A leucine on one helix of the flavin prenyltransferase UbiX marks this site, a hydrophobic side chain with a lysine next to it and an arginine a turn further on. The binder under review is a 74-residue minibinder, and its mutants are ranked in turn against the current lead, the best design up to that point.

Target sequence: MKILIAITGASGMPYAAKLIETFENLNVNYNGIVSTPALKIFRRETENKTALLQKFYSDANMEAPFSSGSSSVDAMVIIPCSMKTLAAIAGGYASNLITRSADVMLKERKKLIIVPRETPLNSIHLENMLKLSNMGAVILPAMPAFYHSPENIEDILNFIAGKVLDVLEIKNNLYRRWGD

Starting binder sequence: MRDWPNYTKKDKDFLELYLRQNGVRPGDGDKVSPERLARLVDDLVDVFAESDDEDALRELRAFILDVILDYLNR

Predicted structure:
Amino acid sequence: MKILIAITGASGMPYAAKLIETFENLNVNYNGIVSTPALKIFRRETENKTALLQKFYSDANMEAPFSSGSSSVDAMVIIPCSMKTLAAIAGGYASNLITRSADVMLKERKKLIIVPRETPLNSIHLENMLKLSNMGAVILPAMPAFYHSPENIEDILNFIAGKVLDVLEIKNNLYRRWGD
Amino acid sequence: MRDWPNYTKKDKDFLELYLRQNGVRPGDGDKVSPERLARLVDDLVDVFAESDDEDALRELRAFILDVILDYLNR
Repeated sequence: MKILIAITGASGMPYAAKLIETFENLNVNYNGIVSTPALKIFRRETENKTALLQKFYSDANMEAPFSSGSSSVDAMVIIPCSMKTLAAIAGGYASNLITRSADVMLKERKKLIIVPRETPLNSIHLENMLKLSNMGAVILPAMPAFYHSPENIEDILNFIAGKVLDVLEIKNNLYRRWGD
Repeated sequence: MRDWPNYTKKDKDFLELYLRQNGVRPGDGDKVSPERLARLVDDLVDVFAESDDEDALRELRAFILDVILDYLNR
């Protein structure tokens, strides 16, 4: 299974870093895309773990091998997903590599996981999320539960990353599941 | 080239990633206008600034410029 991870300009970069580290630890086959605004936020919020992004494509690079429908991408995760990127995907405005890749996932009915991080939400944000959910995207907001008795930020990050892995059908034990 | 005592390998890696993500390759000295260079310097000063002290920012700006010019002249 080949996964595409995309990082857009929103707070919540530790969730993305945790997911990337988890993909590497589990030997998950993935490619990455990062937007230019996301680079600054990622460096700041992850205490400069930007080495994780060294092989990521720029969202301006429309010549990446997965920009065509012939690519072997099986699932895509946008983490974090900015409200700008959410709106662009919901409106079919595929102007960069991230929004184009998401558009391809939707038209081919492949798994698209959107991890929005915005609070509070307005009705436009909610309508865009509903529209994409109706199109088969998985809306997985960065809204961690606390029933796993988190003791630190890493436990919070592992909960969201673990939920993403569950949707991807990748076995994991990142968080304590309900009833365990 | 001046030294910046807190400039690590991780910081160099970020700077070069930022330049690549903005379409700037090593050796592109003839392809980057003065206006674009100034914007890249301003962006990276924003990233690396640890205070709003005017003298510290001036020194950081000079350092970032030197690093970018070295990259452009490879």

All structures and outcomes here are computed, and none has been confirmed by experiment.

The first mutant carries Q21M in binder helix 1, and according to the prediction it binds the target better than the starting design. The start cannot be placed reliably on the target, so Q21 offers no contacts for comparison. M21 lies against target V34, L39, L53, F56, Y57 and S58, while its backbone hydrogen bonds to the backbone of S58 and to N61. A flexible, nonpolar side chain probably suits this largely hydrophobic patch better than an amide does. The mutant becomes the current lead.

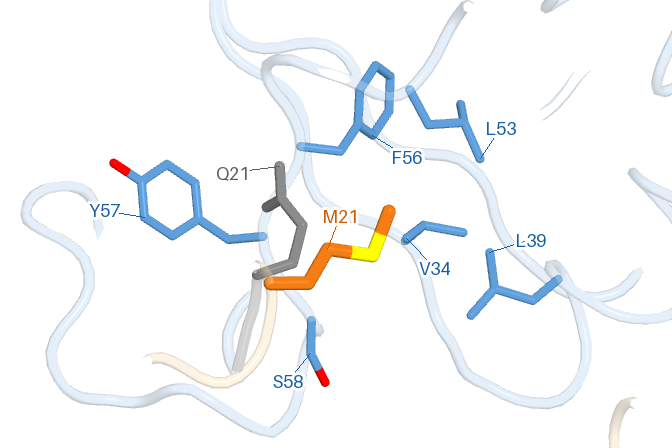
Q21M among target V34, L39, L53, F56, Y57 and S58, with the old binder laid onto the new pose, the old side chain gray, the new one orange and target residues blue. The close-ups each come from a single predicted structure, whose polar contacts are dashed; some don't hold up in repeat predictions, and the text doesn't count them.

The K10Y mutant, also in helix 1, is expected to bind about as well as the current lead. K10 only grazes target loop residues E47 and N48, and the tyrosine only grazes N48, so there seems to be little to lose or gain. The lysine stays.

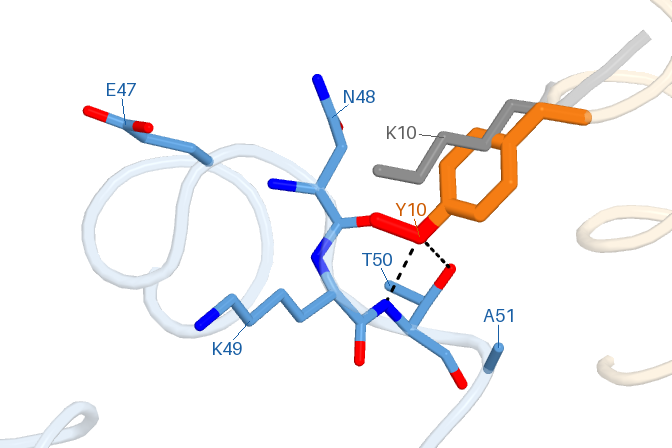
K10Y beside target E47, N48, K49, T50 and A51.

For binding to the target, L17N in helix 1 is predicted to be detrimental. L17 rests against target L53 and Q54, which the asparagine hardly reaches. Binder R20 trades its hydrogen bond to target Q54 for bonds to the backbone of Q54 and F56, apparently without making up for the lost nonpolar contact. The swap is dropped.

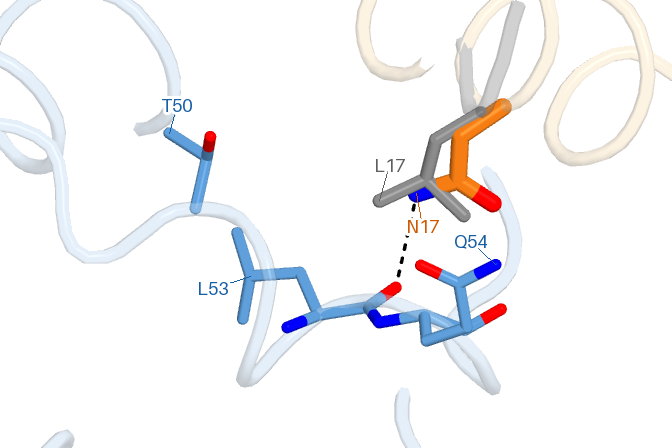
L17N with target T50, L53 and Q54.

Relative to the current lead, L17S gives a poorer predicted binder. With a small, polar serine in place of the leucine that meets target L53 and Q54, the binder has no dependable placement at all. Together with the asparagine result, this suggests that position 17 needs hydrophobic bulk, and L17 remains.

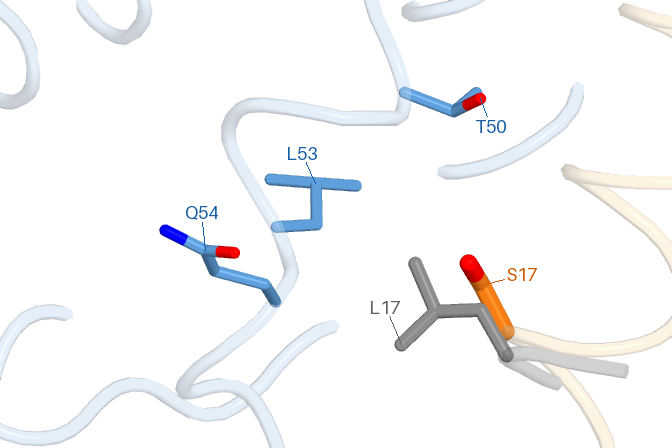
L17S near target T50, L53 and Q54.

According to the prediction, V47Y in binder helix 2 binds far worse than the current lead. V47 hydrogen bonds through its backbone to target R43, whereas the mutant yields no trustworthy arrangement of the complex. The ring may be too large for the space, though there are no new contacts to confirm this. The valine is kept.

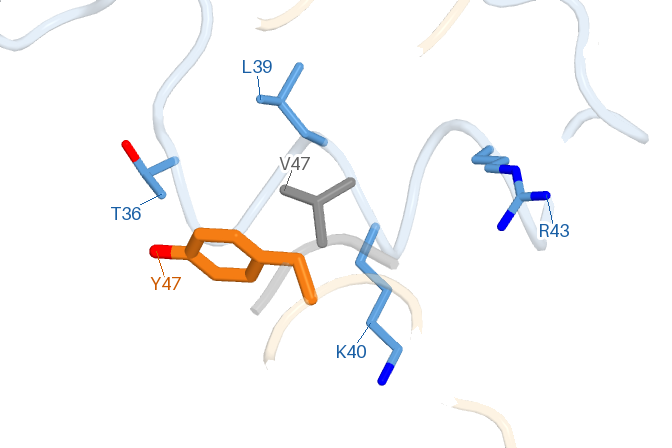
V47Y with target T36, L39, K40 and R43.

The D46F mutant, one residue earlier in helix 2, is expected to bind far more avidly than the current lead. D46 offers only a backbone hydrogen bond to target K40. F46 keeps that bond and lays its ring against target T36 and K40, and binder V47 now meets target L39. The threonine methyl and the aliphatic stem of the lysine plausibly make a good seat for a ring, enough to outweigh a lost salt bridge between binder D11 and target R43. D46F joins Q21M in the current lead.

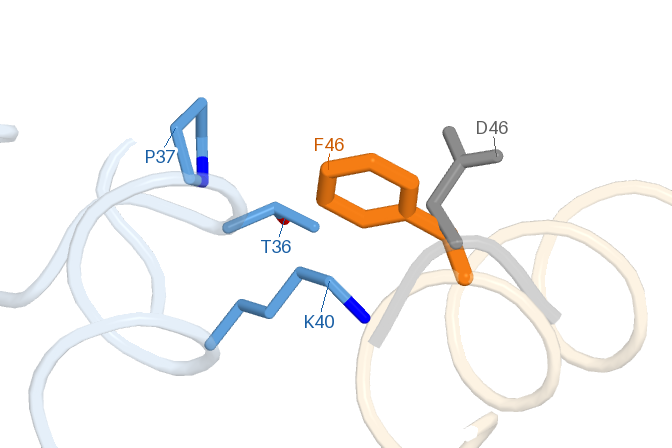
D46F beside target T36, P37 and K40.

For binding, V47W is computed to be strongly detrimental. The valine touches target L39 and bonds through its backbone to R43. The tryptophan instead lies on target T36 and P37, with its backbone bond going to K40. Binder Y18, N22 and D43 lose their respective contacts with target L39, S58 and T36. Although other contacts form, including the D11 salt bridge, the large indole appears to disturb the seating of both helices, and it is not retained.

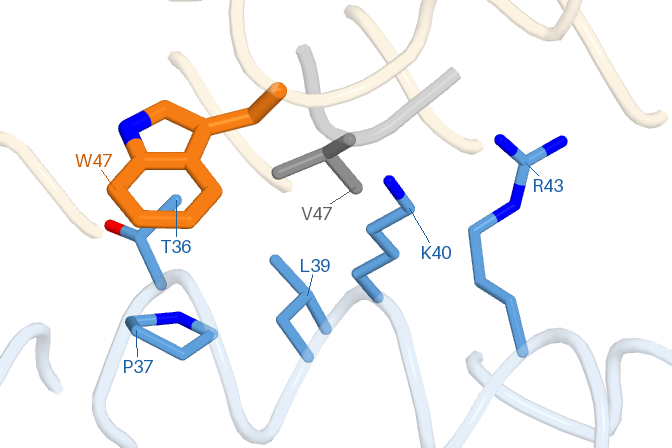
V47W among target T36, P37, L39, K40 and R43.

Relative to the current lead, which now carries F46, a repeat of L17N makes a far poorer predicted binder. The leucine's packing against target L53 and Q54 gives way to hydrogen bonds with the side chain and backbone of target T50, and binder D11 again pairs with target R43. These polar contacts seem a poor substitute for the leucine, perhaps because polar groups must shed water to make them. L17 stays.

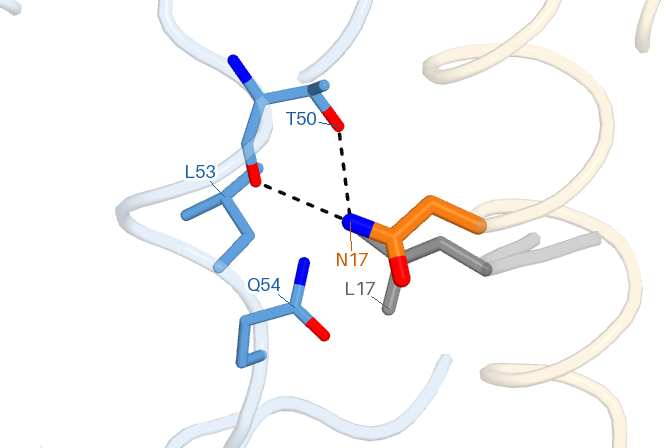
L17N in the F46 background, with target T50, L53 and Q54.

As modelled, the K10N mutant binds no differently from the current lead. Lysine and asparagine both hydrogen bond to the backbone of target N48, so the positive charge looks unnecessary. The swap is not carried forward.

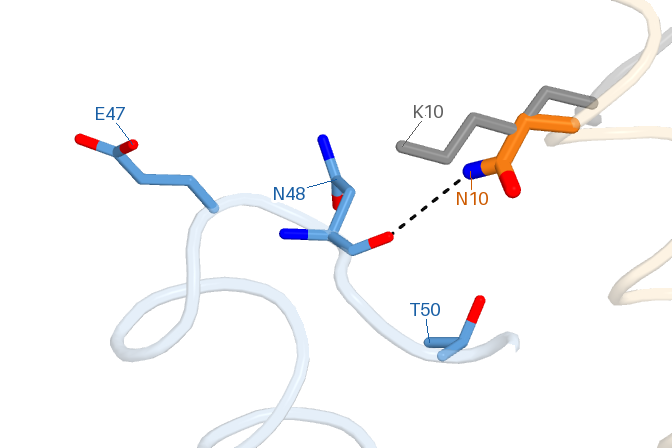
K10N next to target E47, N48 and T50.

The F14A mutant in helix 1 is predicted to bind about as well as the current lead. F14 spans target L39, R43 and T50, while alanine reaches only T50, and binder V47 loses its backbone bond to target R43. Binder L17 picks up contact with T50, but the contacts do not really explain why removing a whole ring costs so little. F14 remains.

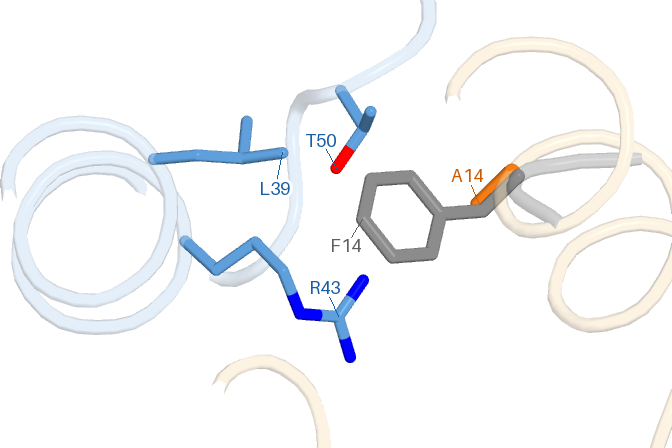
F14A facing target L39, R43 and T50.

For predicted binding, A49Y in the binder loop after helix 2 is neutral. Either residue hydrogen bonds to target K40 through its own backbone, and the added ring finds no partner on the target. The alanine is kept.

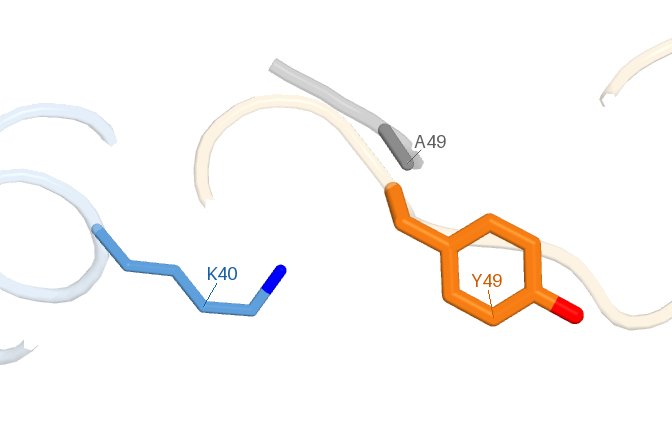
A49Y beside target K40.

Relative to the current lead, F48M in helix 2 makes a better binder in the prediction. F48 leans on target R43, which the methionine only brushes, and binder M21 regains a contact with target L39 that comes and goes between models. That contact also returns in the neutral K10N and A49Y mutants, so the contacts leave the gain unexplained. F48M is carried forward with Q21M and D46F.

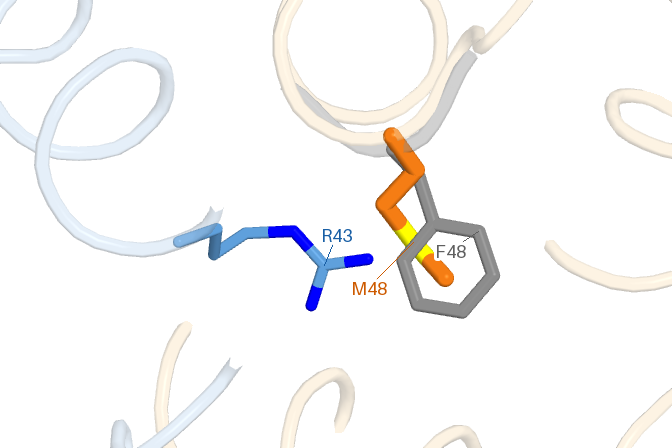
F48M next to target R43.

According to the prediction, F14L binds no differently from the current lead. Leucine covers the same target residues as phenylalanine, namely L39, R43 and T50. Binder Y18 gains a hydrogen bond to target T36, while binder M21 slips off target L39. As with alanine, an aromatic ring seems optional here. The lead is unchanged.

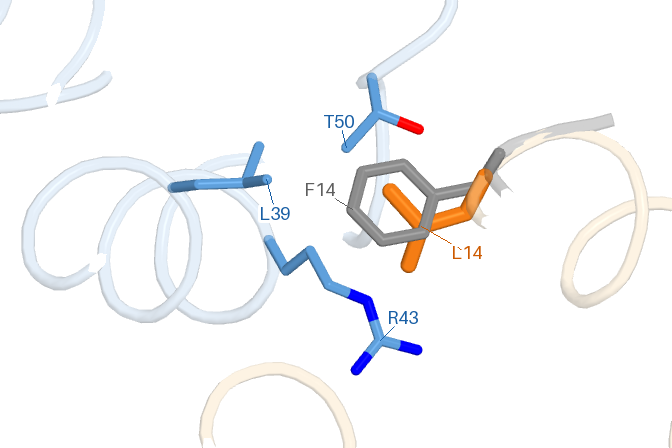
F14L with target L39, R43 and T50.

The Y18S mutant in helix 1 is expected to bind about as well as the current lead. Y18 sits against target L39, whereas serine scarcely reaches it, and binder M21 loses touch with it too. Binder F14 and V47 may cover that leucine well enough by themselves. The swap is set aside.

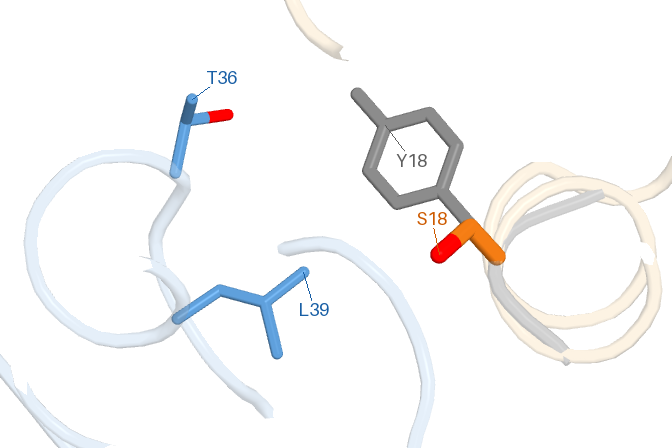
Y18S near target T36 and L39.

For binding, K10S is computed to be neutral. In the current lead, K10 rests on target N48 and hydrogen bonds to its backbone. Serine makes no lasting contact with the target, which implies that this link contributes little. K10 stays.

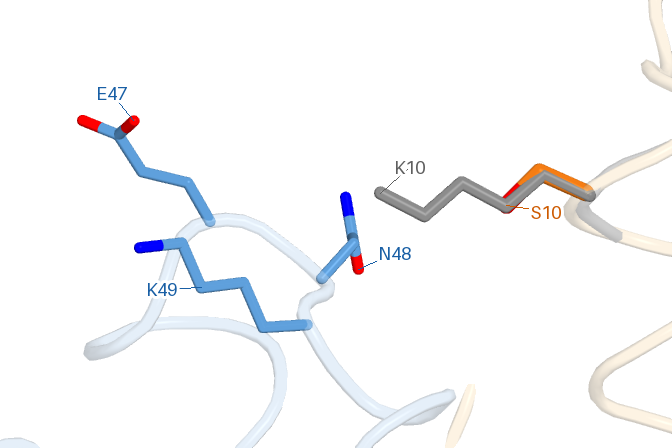
K10S beside target E47, N48 and K49.

Relative to the current lead, V47D makes a much poorer predicted binder. The valine's contact with target L39 disappears, and the aspartate lies against target K40 with a backbone hydrogen bond to R44. The binder shifts as a whole, so that its L17 leaves target Q54 for L39, its R20 loses target Q54, and its M21 loses target L53. Despite the basic residues nearby, a carboxylate probably cannot settle against the target leucine as valine does. V47 is retained.

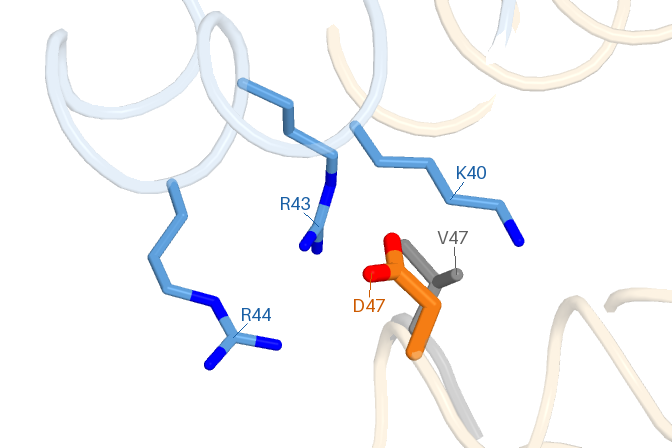
V47D with target K40, R43 and R44, the old binder laid onto the new pose.

As modelled, K10E binds no differently from the current lead. Glutamate gives up the lysine's contacts with target N48 and forms no stable replacement, so even a reversed charge appears tolerable beside this loop. The swap is not adopted.

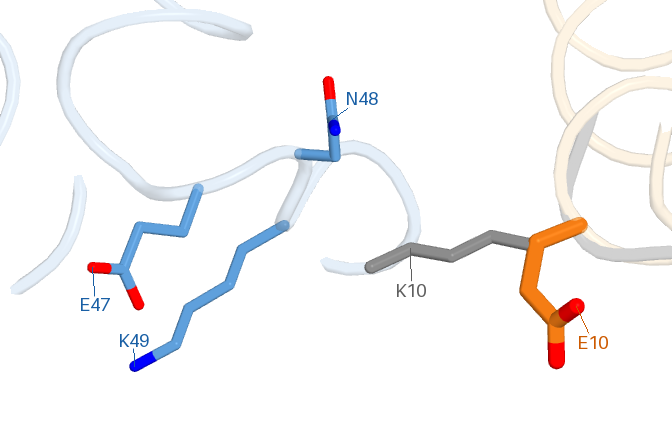
K10E near target E47, N48 and K49.

The K10Q mutant is predicted to bind about as well as the current lead. Glutamine preserves the hydrogen bond to the backbone of target N48 but not the lysine's packing against that residue. This fits a position at the rim of the interface, and the lysine remains.

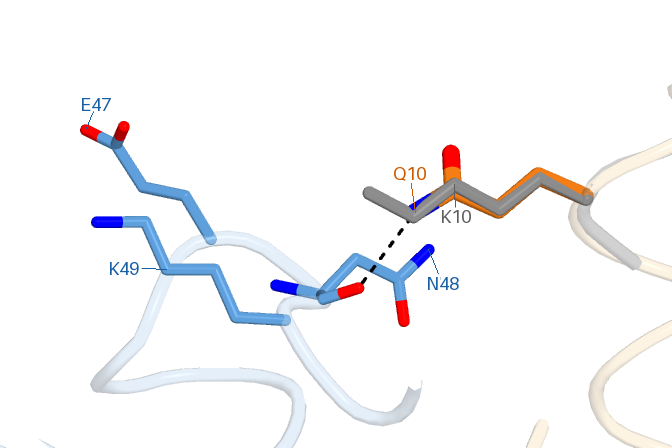
K10Q with target E47, N48 and K49.

The best design overall combines Q21M, D46F and F48M. It is predicted to bind far better than the start, and its interface is modelled with confidence.

Final binder sequence: MRDWPNYTKKDKDFLELYLRMNGVRPGDGDKVSPERLARLVDDLVFVMAESDDEDALRELRAFILDVILDYLNR

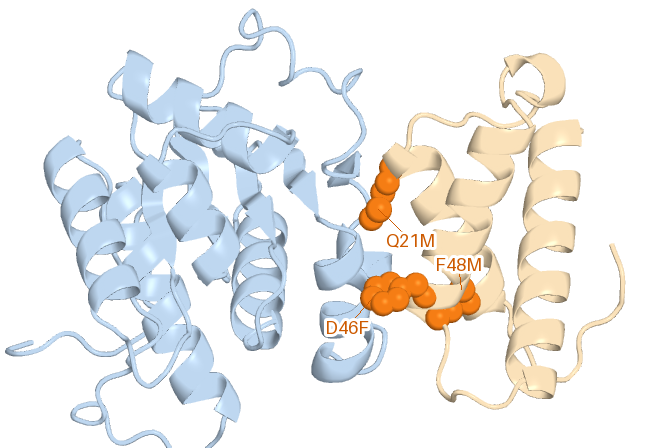
The whole final complex, with the target pale blue, the binder pale orange and the side chains changed by Q21M, D46F and F48M as orange spheres.

The predictions favor a binder that presents well-fitted nonpolar side chains from two helices. On helix 1, they favor methionine at 21 for the patch around target V34, L53, F56 and Y57, and leucine at 17 against target T50, L53 and Q54. On helix 2, they favor phenylalanine at 46 over target T36 and K40, and a compact valine at 47 against target L39. Methionine is preferred to phenylalanine at 48, for reasons that remain unclear. Hydrogen bonds from binder R20 and N22 to target Q54 and S58 border this core, though no swap tests them directly.

Binder positions 10, 14, 18 and 49 tolerate every swap tried, one at a time, without predicted gain. The predictions argue against small polar residues at 17 and against large aromatics or an acid at 47, and they give no support to trading nonpolar packing for extra hydrogen bonds or a salt bridge to target R43.